# Questions at an Interface: A Minibinder on an F5/8 Type C Domain Protein

The target is an F5/8 type C domain-containing protein from a Planctomycetaceae bacterium.

Target sequence: MAGELTPLVLLPRYSTFVGTSTGGAGKEYVTIAMDVTEFERAILNCWRGKLLGTSPTFGLTFQESSDQQTWSTCAGTNVSAYDPGEETEGQASATISKQWFRVKVVLGGTAPAATCWAVGFLERRLS

Starting minibinder: DDDDDEILIAFNIVQDVDGEYILIVAYFKNDDLVNYKASDAIEDGQIVTVEVYFEGDEVVIEITQ

Every structure and every change in binding described here is computed, not measured.

## The second strand: Ile24 and Phe28

Q: The starting sequence is the first working design. Ile24 sits on the binder's second strand. Would you keep the Ile24 to Leu mutant or drop it?

A: Drop it; predicted binding suffers badly, and Ile24 stays. In the working design, Ile24 packs against the target's Thr16, Phe17, Val18 and Tyr29. For the Leu mutant the model settles on no clear placement, so there are no new contacts to read. Leucine is as nonpolar as isoleucine and much the same size, so the likely difference is shape: the two side chains branch at different points, and this crowded spot may be sensitive to that.

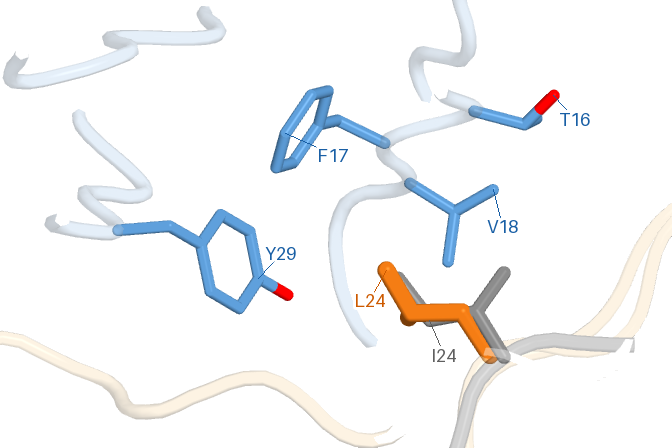
Close-up of Ile24 to Leu, with the old side chain in gray, the new one in orange and the target's Thr16, Phe17, Val18 and Tyr29 in blue. The close-ups each come from a single predicted structure, whose polar contacts are dashed; a bond that most other predictions lack is treated as absent in the text.

Q: Phe28 lies further along the same strand. Does the Phe28 to His mutant outperform the working design at binding?

A: Yes, it is predicted to outperform it, and His28 is carried forward. Phe28 packs on the target's Tyr14 and Thr115. His28 keeps both contacts and adds a hydrogen bond to Thr115. Elsewhere, the binder's Asp32 gains a salt bridge with the target's Lys50, and Leu33 now also packs on Ala113 and Ala114. Against that, Gln15 no longer packs on Val30, nor Ile24 on Tyr29. A plausible reason for the gain is that histidine is still aromatic but also polar, which suits a site with a threonine beside a tyrosine.

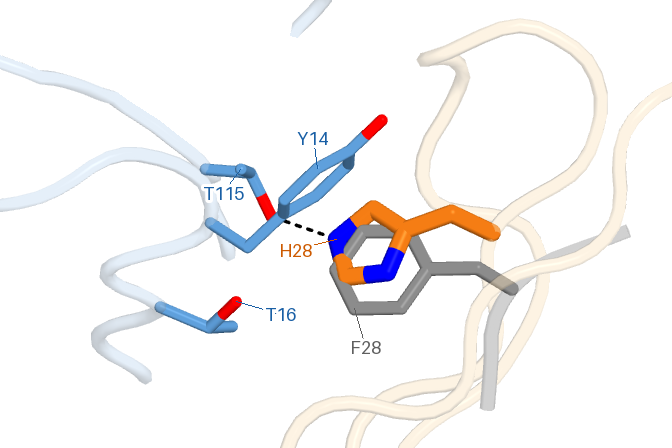
Close-up of Phe28 to His, with the target's Tyr14, Thr16 and Thr115.

## The third strand and the loop at residue 17

Q: Tyr36 is on the binder's third strand. Does replacing Tyr36 with Ser (Tyr36 to Ser) leave binding unchanged?

A: Yes, about unchanged by prediction, so the working design keeps Tyr36. The tyrosine packs on the target's Val18, Leu52 and Ala113. The much smaller serine makes only slight contact with Thr16, Val18 and Ala113. Two neighbors pick up contacts: Ile24 packs on Tyr29 again, and the binder's Ala38 reaches Val18. Those gains may offset the lost bulk, which would explain why so large a cut costs so little.

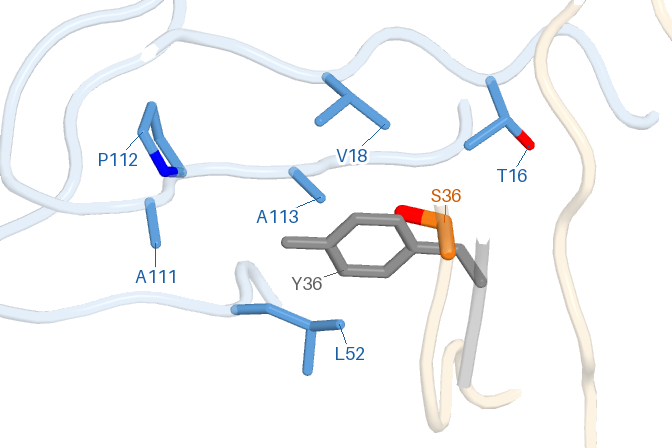
Close-up of Tyr36 to Ser, with the target's Thr16, Val18, Leu52, Ala111, Pro112 and Ala113.

Q: Now two replacements arrive together: Val17 to Ile, in the loop after strand 1, and Leu33 to Tyr, on strand 3. When you have a moment, how does this double mutant compare with the working design in its affinity for the target?

A: It is predicted to fall far short, and neither replacement is kept. Val17 shares a backbone-to-backbone hydrogen bond with the target's Glu28 and packs against it. Leu33 packs on Thr16, Leu52, Ala113 and Ala114. The model finds no dependable pose for the double mutant, so the fate of these contacts is unknown. Both new side chains are larger, and crowding is one possible cause, but this pair alone cannot show which replacement does the harm.

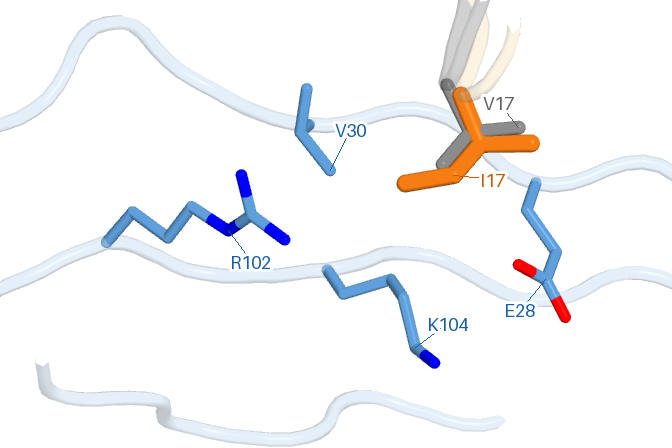
Close-up of Val17 to Ile from the double mutant, with the target's Glu28, Val30, Arg102 and Lys104.

## Strand 1 at Asn12, and the pair Ala26 and Asp31

Q: Asn12 sits on the binder's first strand. Classify the effect of Asn12 to Phe on binding to the target as increased, decreased or unchanged.

A: Decreased, and by a wide margin in the prediction; Asn12 stays. The asparagine only grazes the target's Tyr14, Ser15 and Thr16, while phenylalanine packs firmly on all three. More contact does not mean a better design here. The salt bridge between the binder's Asp32 and the target's Lys50 disappears in this model. A large nonpolar ring is also probably a poor match for a stretch that includes a serine and a threonine.

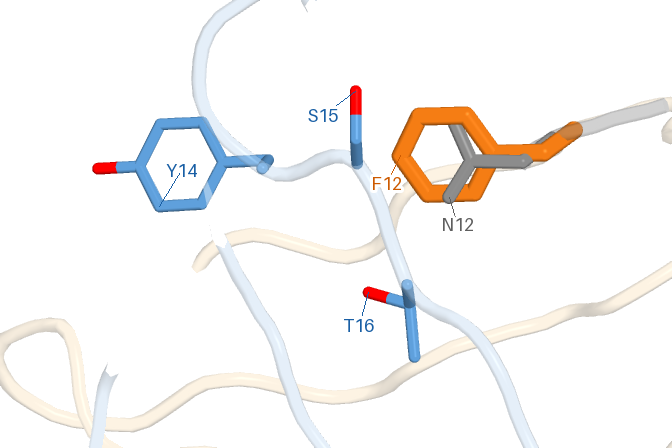
Close-up of Asn12 to Phe, with the target's Tyr14, Ser15 and Thr16.

Q: The next mutant combines Ala26 to Tyr, on strand 2, with Asp31 to Thr, in the loop that follows. Does it enhance binding of the binder to the target?

A: No, it is predicted to reduce binding sharply, and the working design is unchanged. Tyr26 still packs on the target's Thr16, as Ala26 does. The larger change is at residue 31: Asp31 forms a salt bridge with Arg13 and a hydrogen bond to Tyr14, whereas Thr31 packs on Trp47 and Trp117 instead. His28 gains a hydrogen bond to Thr16, but Asp32 loses its salt bridge with Lys50 and Leu33 its contact with Ala114. Threonine carries no charge to answer Arg13, which may well matter, though the two replacements are not tested apart.

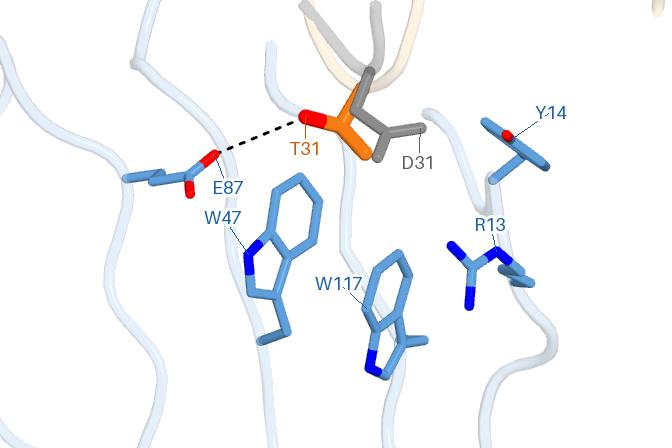
Close-up of Asp31 to Thr from the double mutant, with the target's Arg13, Tyr14, Trp47, Glu87 and Trp117.

## The third strand again: Leu33 and Tyr36

Q: Would you keep the Leu33 to Ile mutant or drop it?

A: Either way; predicted binding hardly shifts, and the working design retains Leu33. The isoleucine still packs on the target's Leu52, Ala113 and Ala114, trading Thr16 for Thr115. The binder's Asp31 also comes to rest against Trp47. Both side chains are nonpolar and similar in size, which probably explains the tie.

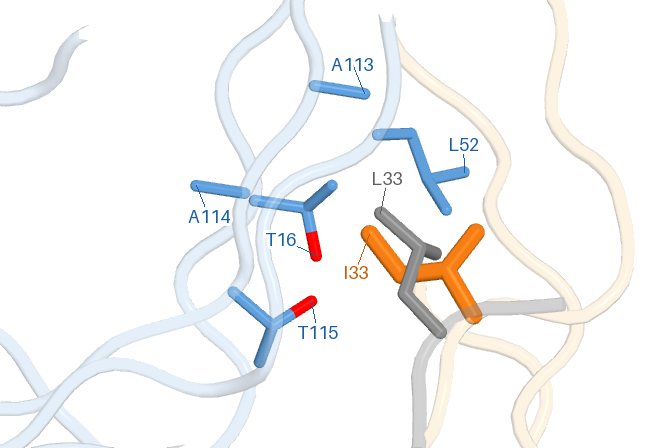
Close-up of Leu33 to Ile, with the target's Thr16, Leu52, Ala113, Ala114 and Thr115.

Q: Glu6 lies in a loop ahead of strand 1, and Tyr36 is on strand 3. Does the mutant with Glu6 to Lys and Tyr36 to Pro outperform the working design at binding?

A: No, the two are predicted to perform about alike, and neither replacement is carried forward. Glu6 has no lasting contact with the target, and Lys6 only brushes Tyr14. Pro36 keeps the packing on the target's Val18 and Leu52 but gives up Ala113, while the binder's Ala38 gains a contact with Val18. Enough nonpolar contact may survive around residue 36 to hold the balance, although a tie between two joint replacements could also hide opposing effects.

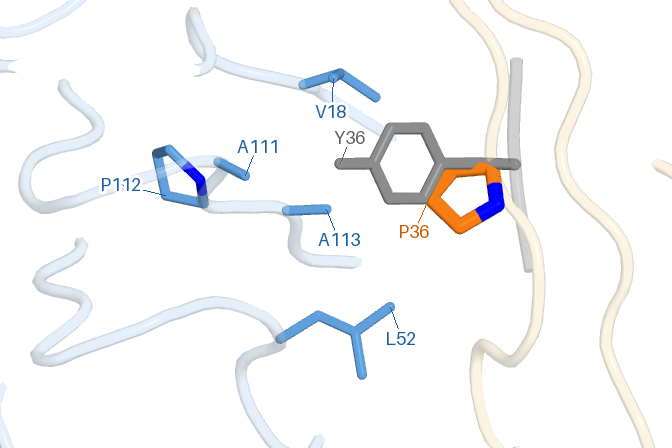
Close-up of Tyr36 to Pro from the double mutant, with the target's Val18, Leu52, Ala111, Pro112 and Ala113.

Q: Leu33 to Tyr now appears by itself. Does it leave binding unchanged?

A: No, predicted binding goes down steeply, and Leu33 stays. Its packing on the target's Thr16, Leu52, Ala113 and Ala114 has no readable counterpart in the mutant, whose pose is uncertain. Tyrosine is bulkier than leucine and carries a polar hydroxyl, so it may not fit among these small, mostly nonpolar neighbors. This result also shows that the same replacement is enough to account for a large loss in the earlier pair with Val17 to Ile, leaving the isoleucine's own effect unknown.

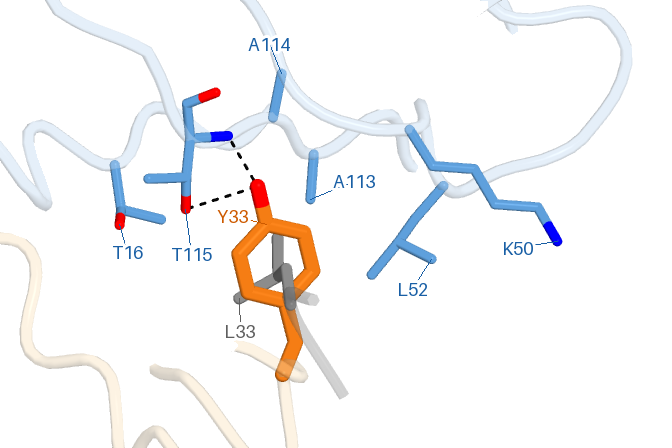
Close-up of Leu33 to Tyr, with the target's Thr16, Lys50, Leu52, Ala113, Ala114 and Thr115.

Q: Consider Val14 to Asn, on strand 1, together with Leu33 to Glu, on strand 3. When you have a moment, how does this mutant compare with the working design in its affinity for the target?

A: It falls well short in the prediction, and both original residues remain. Val14 packs on the target's Phe17 and Tyr29, and Leu33 on Thr16, Leu52, Ala113 and Ala114. No trustworthy pose emerges for the mutant. Both replacements put polar or charged groups where nonpolar ones sit, a likely source of trouble, but their separate shares cannot be told.

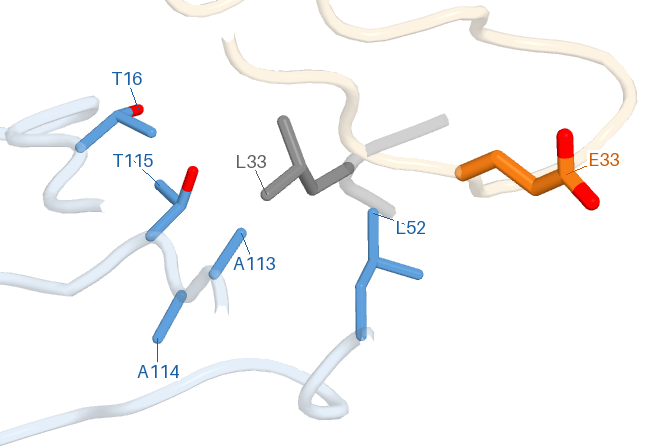
Close-up of Leu33 to Glu from the double mutant, laid onto the earlier design's pose, with the target's Thr16, Leu52, Ala113, Ala114 and Thr115.

## Strand 1, its loop, and partners on strands 3 and 5

Q: Leu8 is near the start of the binder's first strand. Classify the effect of Leu8 to Ile on binding to the target as increased, decreased or unchanged.

A: Increased, according to the prediction, and Ile8 joins His28 in the working design. The contacts do not explain why: leucine packs on the target's Tyr14, and so does isoleucine, with no other change seen. The safe reading is that a nonpolar side chain suits this spot, with isoleucine favored for reasons the model does not reveal.

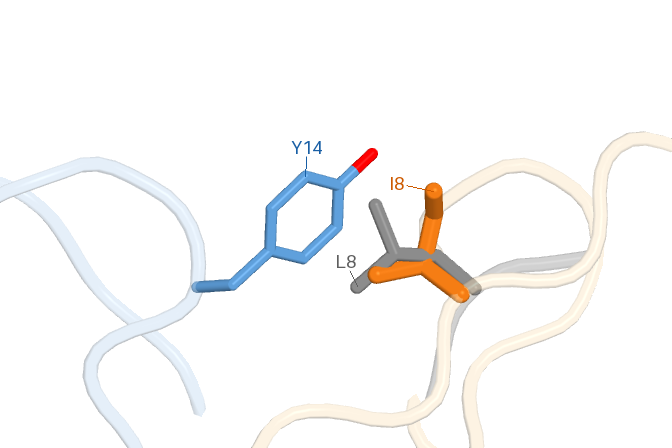
Close-up of Leu8 to Ile, with the target's Tyr14.

Q: Gln15 and Asp16 are neighbors at the end of strand 1. Does the mutant with Gln15 to Met and Asp16 to Pro enhance binding of the binder to the target?

A: No, it is predicted to reduce binding severely, and both residues stay as they were. Gln15 shares a backbone-to-backbone hydrogen bond with the target's Val30. Asp16 forms a salt bridge with Lys27 and packs on Tyr29. The mutant's placement is too uncertain to read. Proline has no charge to pair with Lys27, so losing that attraction may contribute, but the methionine's share cannot be separated.

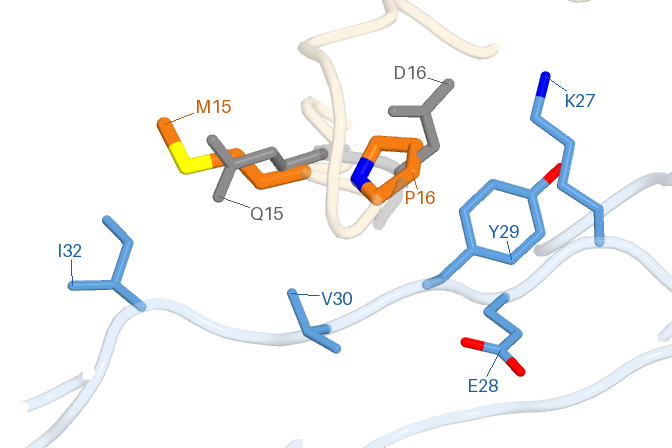
Close-up of Gln15 to Met and Asp16 to Pro, with the target's Lys27, Glu28, Tyr29, Val30 and Ile32.

Q: On strand 3, Leu33 to Arg is paired with Tyr36 to Phe. Would you keep this mutant or drop it?

A: Drop it; predicted binding suffers heavily, and the working design keeps Leu33 and Tyr36. Leu33 packs on the target's Thr16, Leu52, Ala113 and Ala114, and Tyr36 on Val18, Leu52 and Ala113. The model offers no clear pose for the mutant. Arginine brings a positive charge into largely nonpolar surroundings, which is a reasonable suspect, yet phenylalanine at 36 is never tried alone.

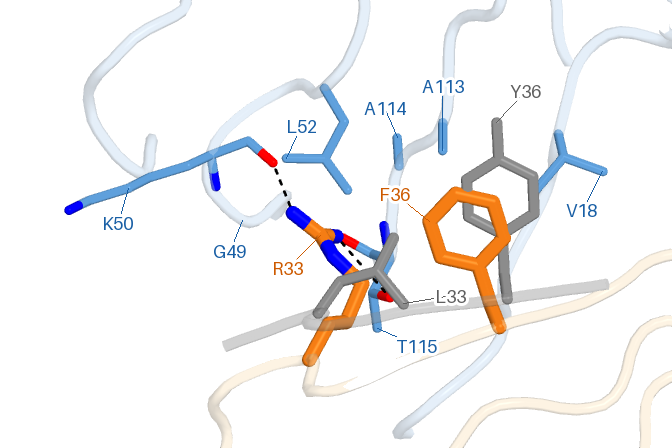
Close-up of Leu33 to Arg and Tyr36 to Phe, with the target's Val18, Gly49, Lys50, Leu52, Ala113, Ala114 and Thr115.

Q: Back in the loop after strand 1, does the Val17 to Ala mutant outperform the working design at binding?

A: No, it is predicted to underperform, by a clear though not extreme margin, so Val17 stays. The listed contacts are the same before and after: a backbone-to-backbone hydrogen bond with the target's Glu28, and packing against that residue. They do not account for the drop. Alanine is smaller, so it may simply bury less nonpolar surface.

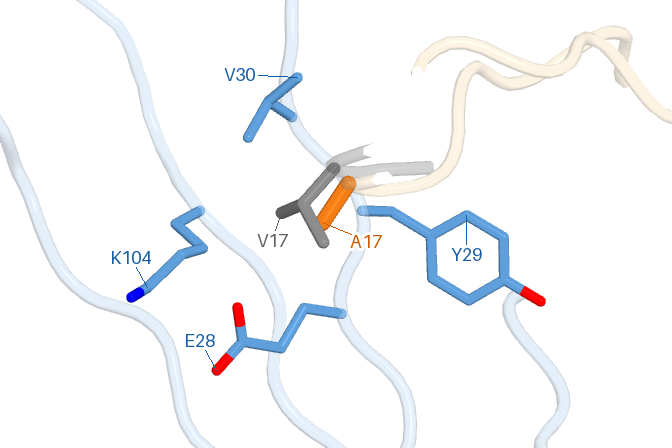
Close-up of Val17 to Ala, with the target's Glu28, Tyr29, Val30 and Lys104.

Q: Ala10 is on strand 1, close to the target's Tyr14. Does Ala10 to Phe leave binding unchanged?

A: No, predicted binding goes down by a large amount, and Ala10 is retained. Alanine just grazes Tyr14, while phenylalanine packs on it. The gain comes with losses: the side chain of Asn12 no longer hydrogen-bonds to the backbone of Tyr14, and Ile22 no longer packs on the target's Tyr29. The added bulk probably disturbs neighbors that were already well placed.

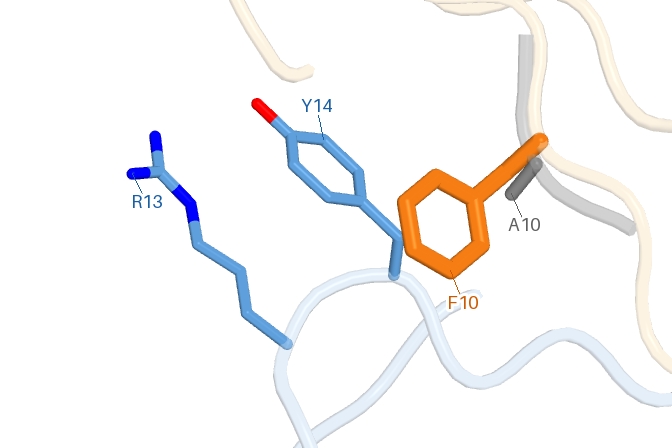
Close-up of Ala10 to Phe, with the target's Arg13 and Tyr14.

Q: Val14 to Trp, on strand 1, comes with Thr64 to Asp, on strand 5. When you have a moment, how does this mutant compare with the working design in its affinity for the target?

A: It is predicted to outperform the working design, and both replacements are carried forward. Val14 packs on the target's Phe17 and Tyr29. Trp14 keeps those contacts, adds Leu11 and Ser15, and its side chain hydrogen-bonds to the backbone of Thr16. Nearby, Asn12 now packs on Ser15 and Thr16 and hydrogen-bonds to the backbone of Thr16. Residue 64 has no lasting contact with the target before or after. The large aromatic side chain is therefore the likelier source of the gain, though the pair is not split to prove it.

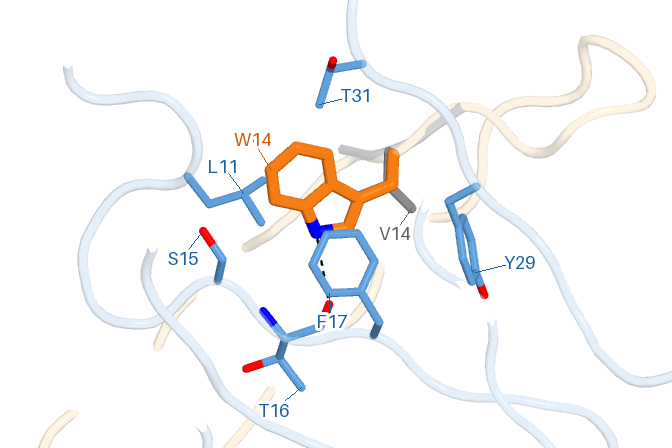
Close-up of Val14 to Trp from the double mutant, with the target's Leu11, Ser15, Thr16, Phe17, Tyr29 and Thr31.

The last working design is also the best overall. It carries Leu8 to Ile, Val14 to Trp, Phe28 to His and Thr64 to Asp, and is predicted to bind far better than the starting design. Its modelled interface is confident, but whether it binds in reality is unknown.

Final design: DDDDDEIIIAFNIWQDVDGEYILIVAYHKNDDLVNYKASDAIEDGQIVTVEVYFEGDEVVIEIDQ

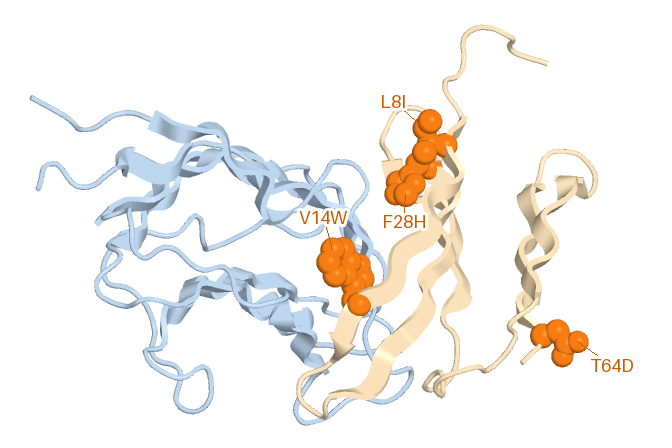
The whole final complex, with the target in pale blue, the binder in pale orange and the side chains that differ from the start shown as orange spheres.

## What this target wants from a binder

The predictions favor a nonpolar core with polar contacts placed around it. At residue 33, facing the target's Thr16, Leu52, Ala113 and Ala114, a medium-sized nonpolar side chain is favored: leucine and isoleucine perform alike, and tyrosine alone is costly. Glutamate and arginine appear only in losing pairs, so avoiding charge there is sensible but less certain. Residue 24 favors isoleucine over leucine, while residue 8 accepts either, with isoleucine ahead.

Beside the target's Phe17 and Tyr29, residue 14 appears to welcome a large aromatic side chain, with the caution that tryptophan is tested alongside a distant change. Bulk is not welcome everywhere on that strand: phenylalanine at residue 10 or 12 is predicted to hurt, even as it adds contacts. Residue 17 favors valine over alanine.

Among the polar positions, histidine at 28 is favored over phenylalanine near Tyr14 and Thr115. Acidic side chains at 16 and 31 face the target's Lys27 and Arg13, and keeping them looks prudent, although each is replaced only as part of a pair. Residue 36 is more forgiving: serine is tolerated there, and proline seems to be as well. Across the site, the predictions favor side chains that match their surroundings over those that merely touch more of the target.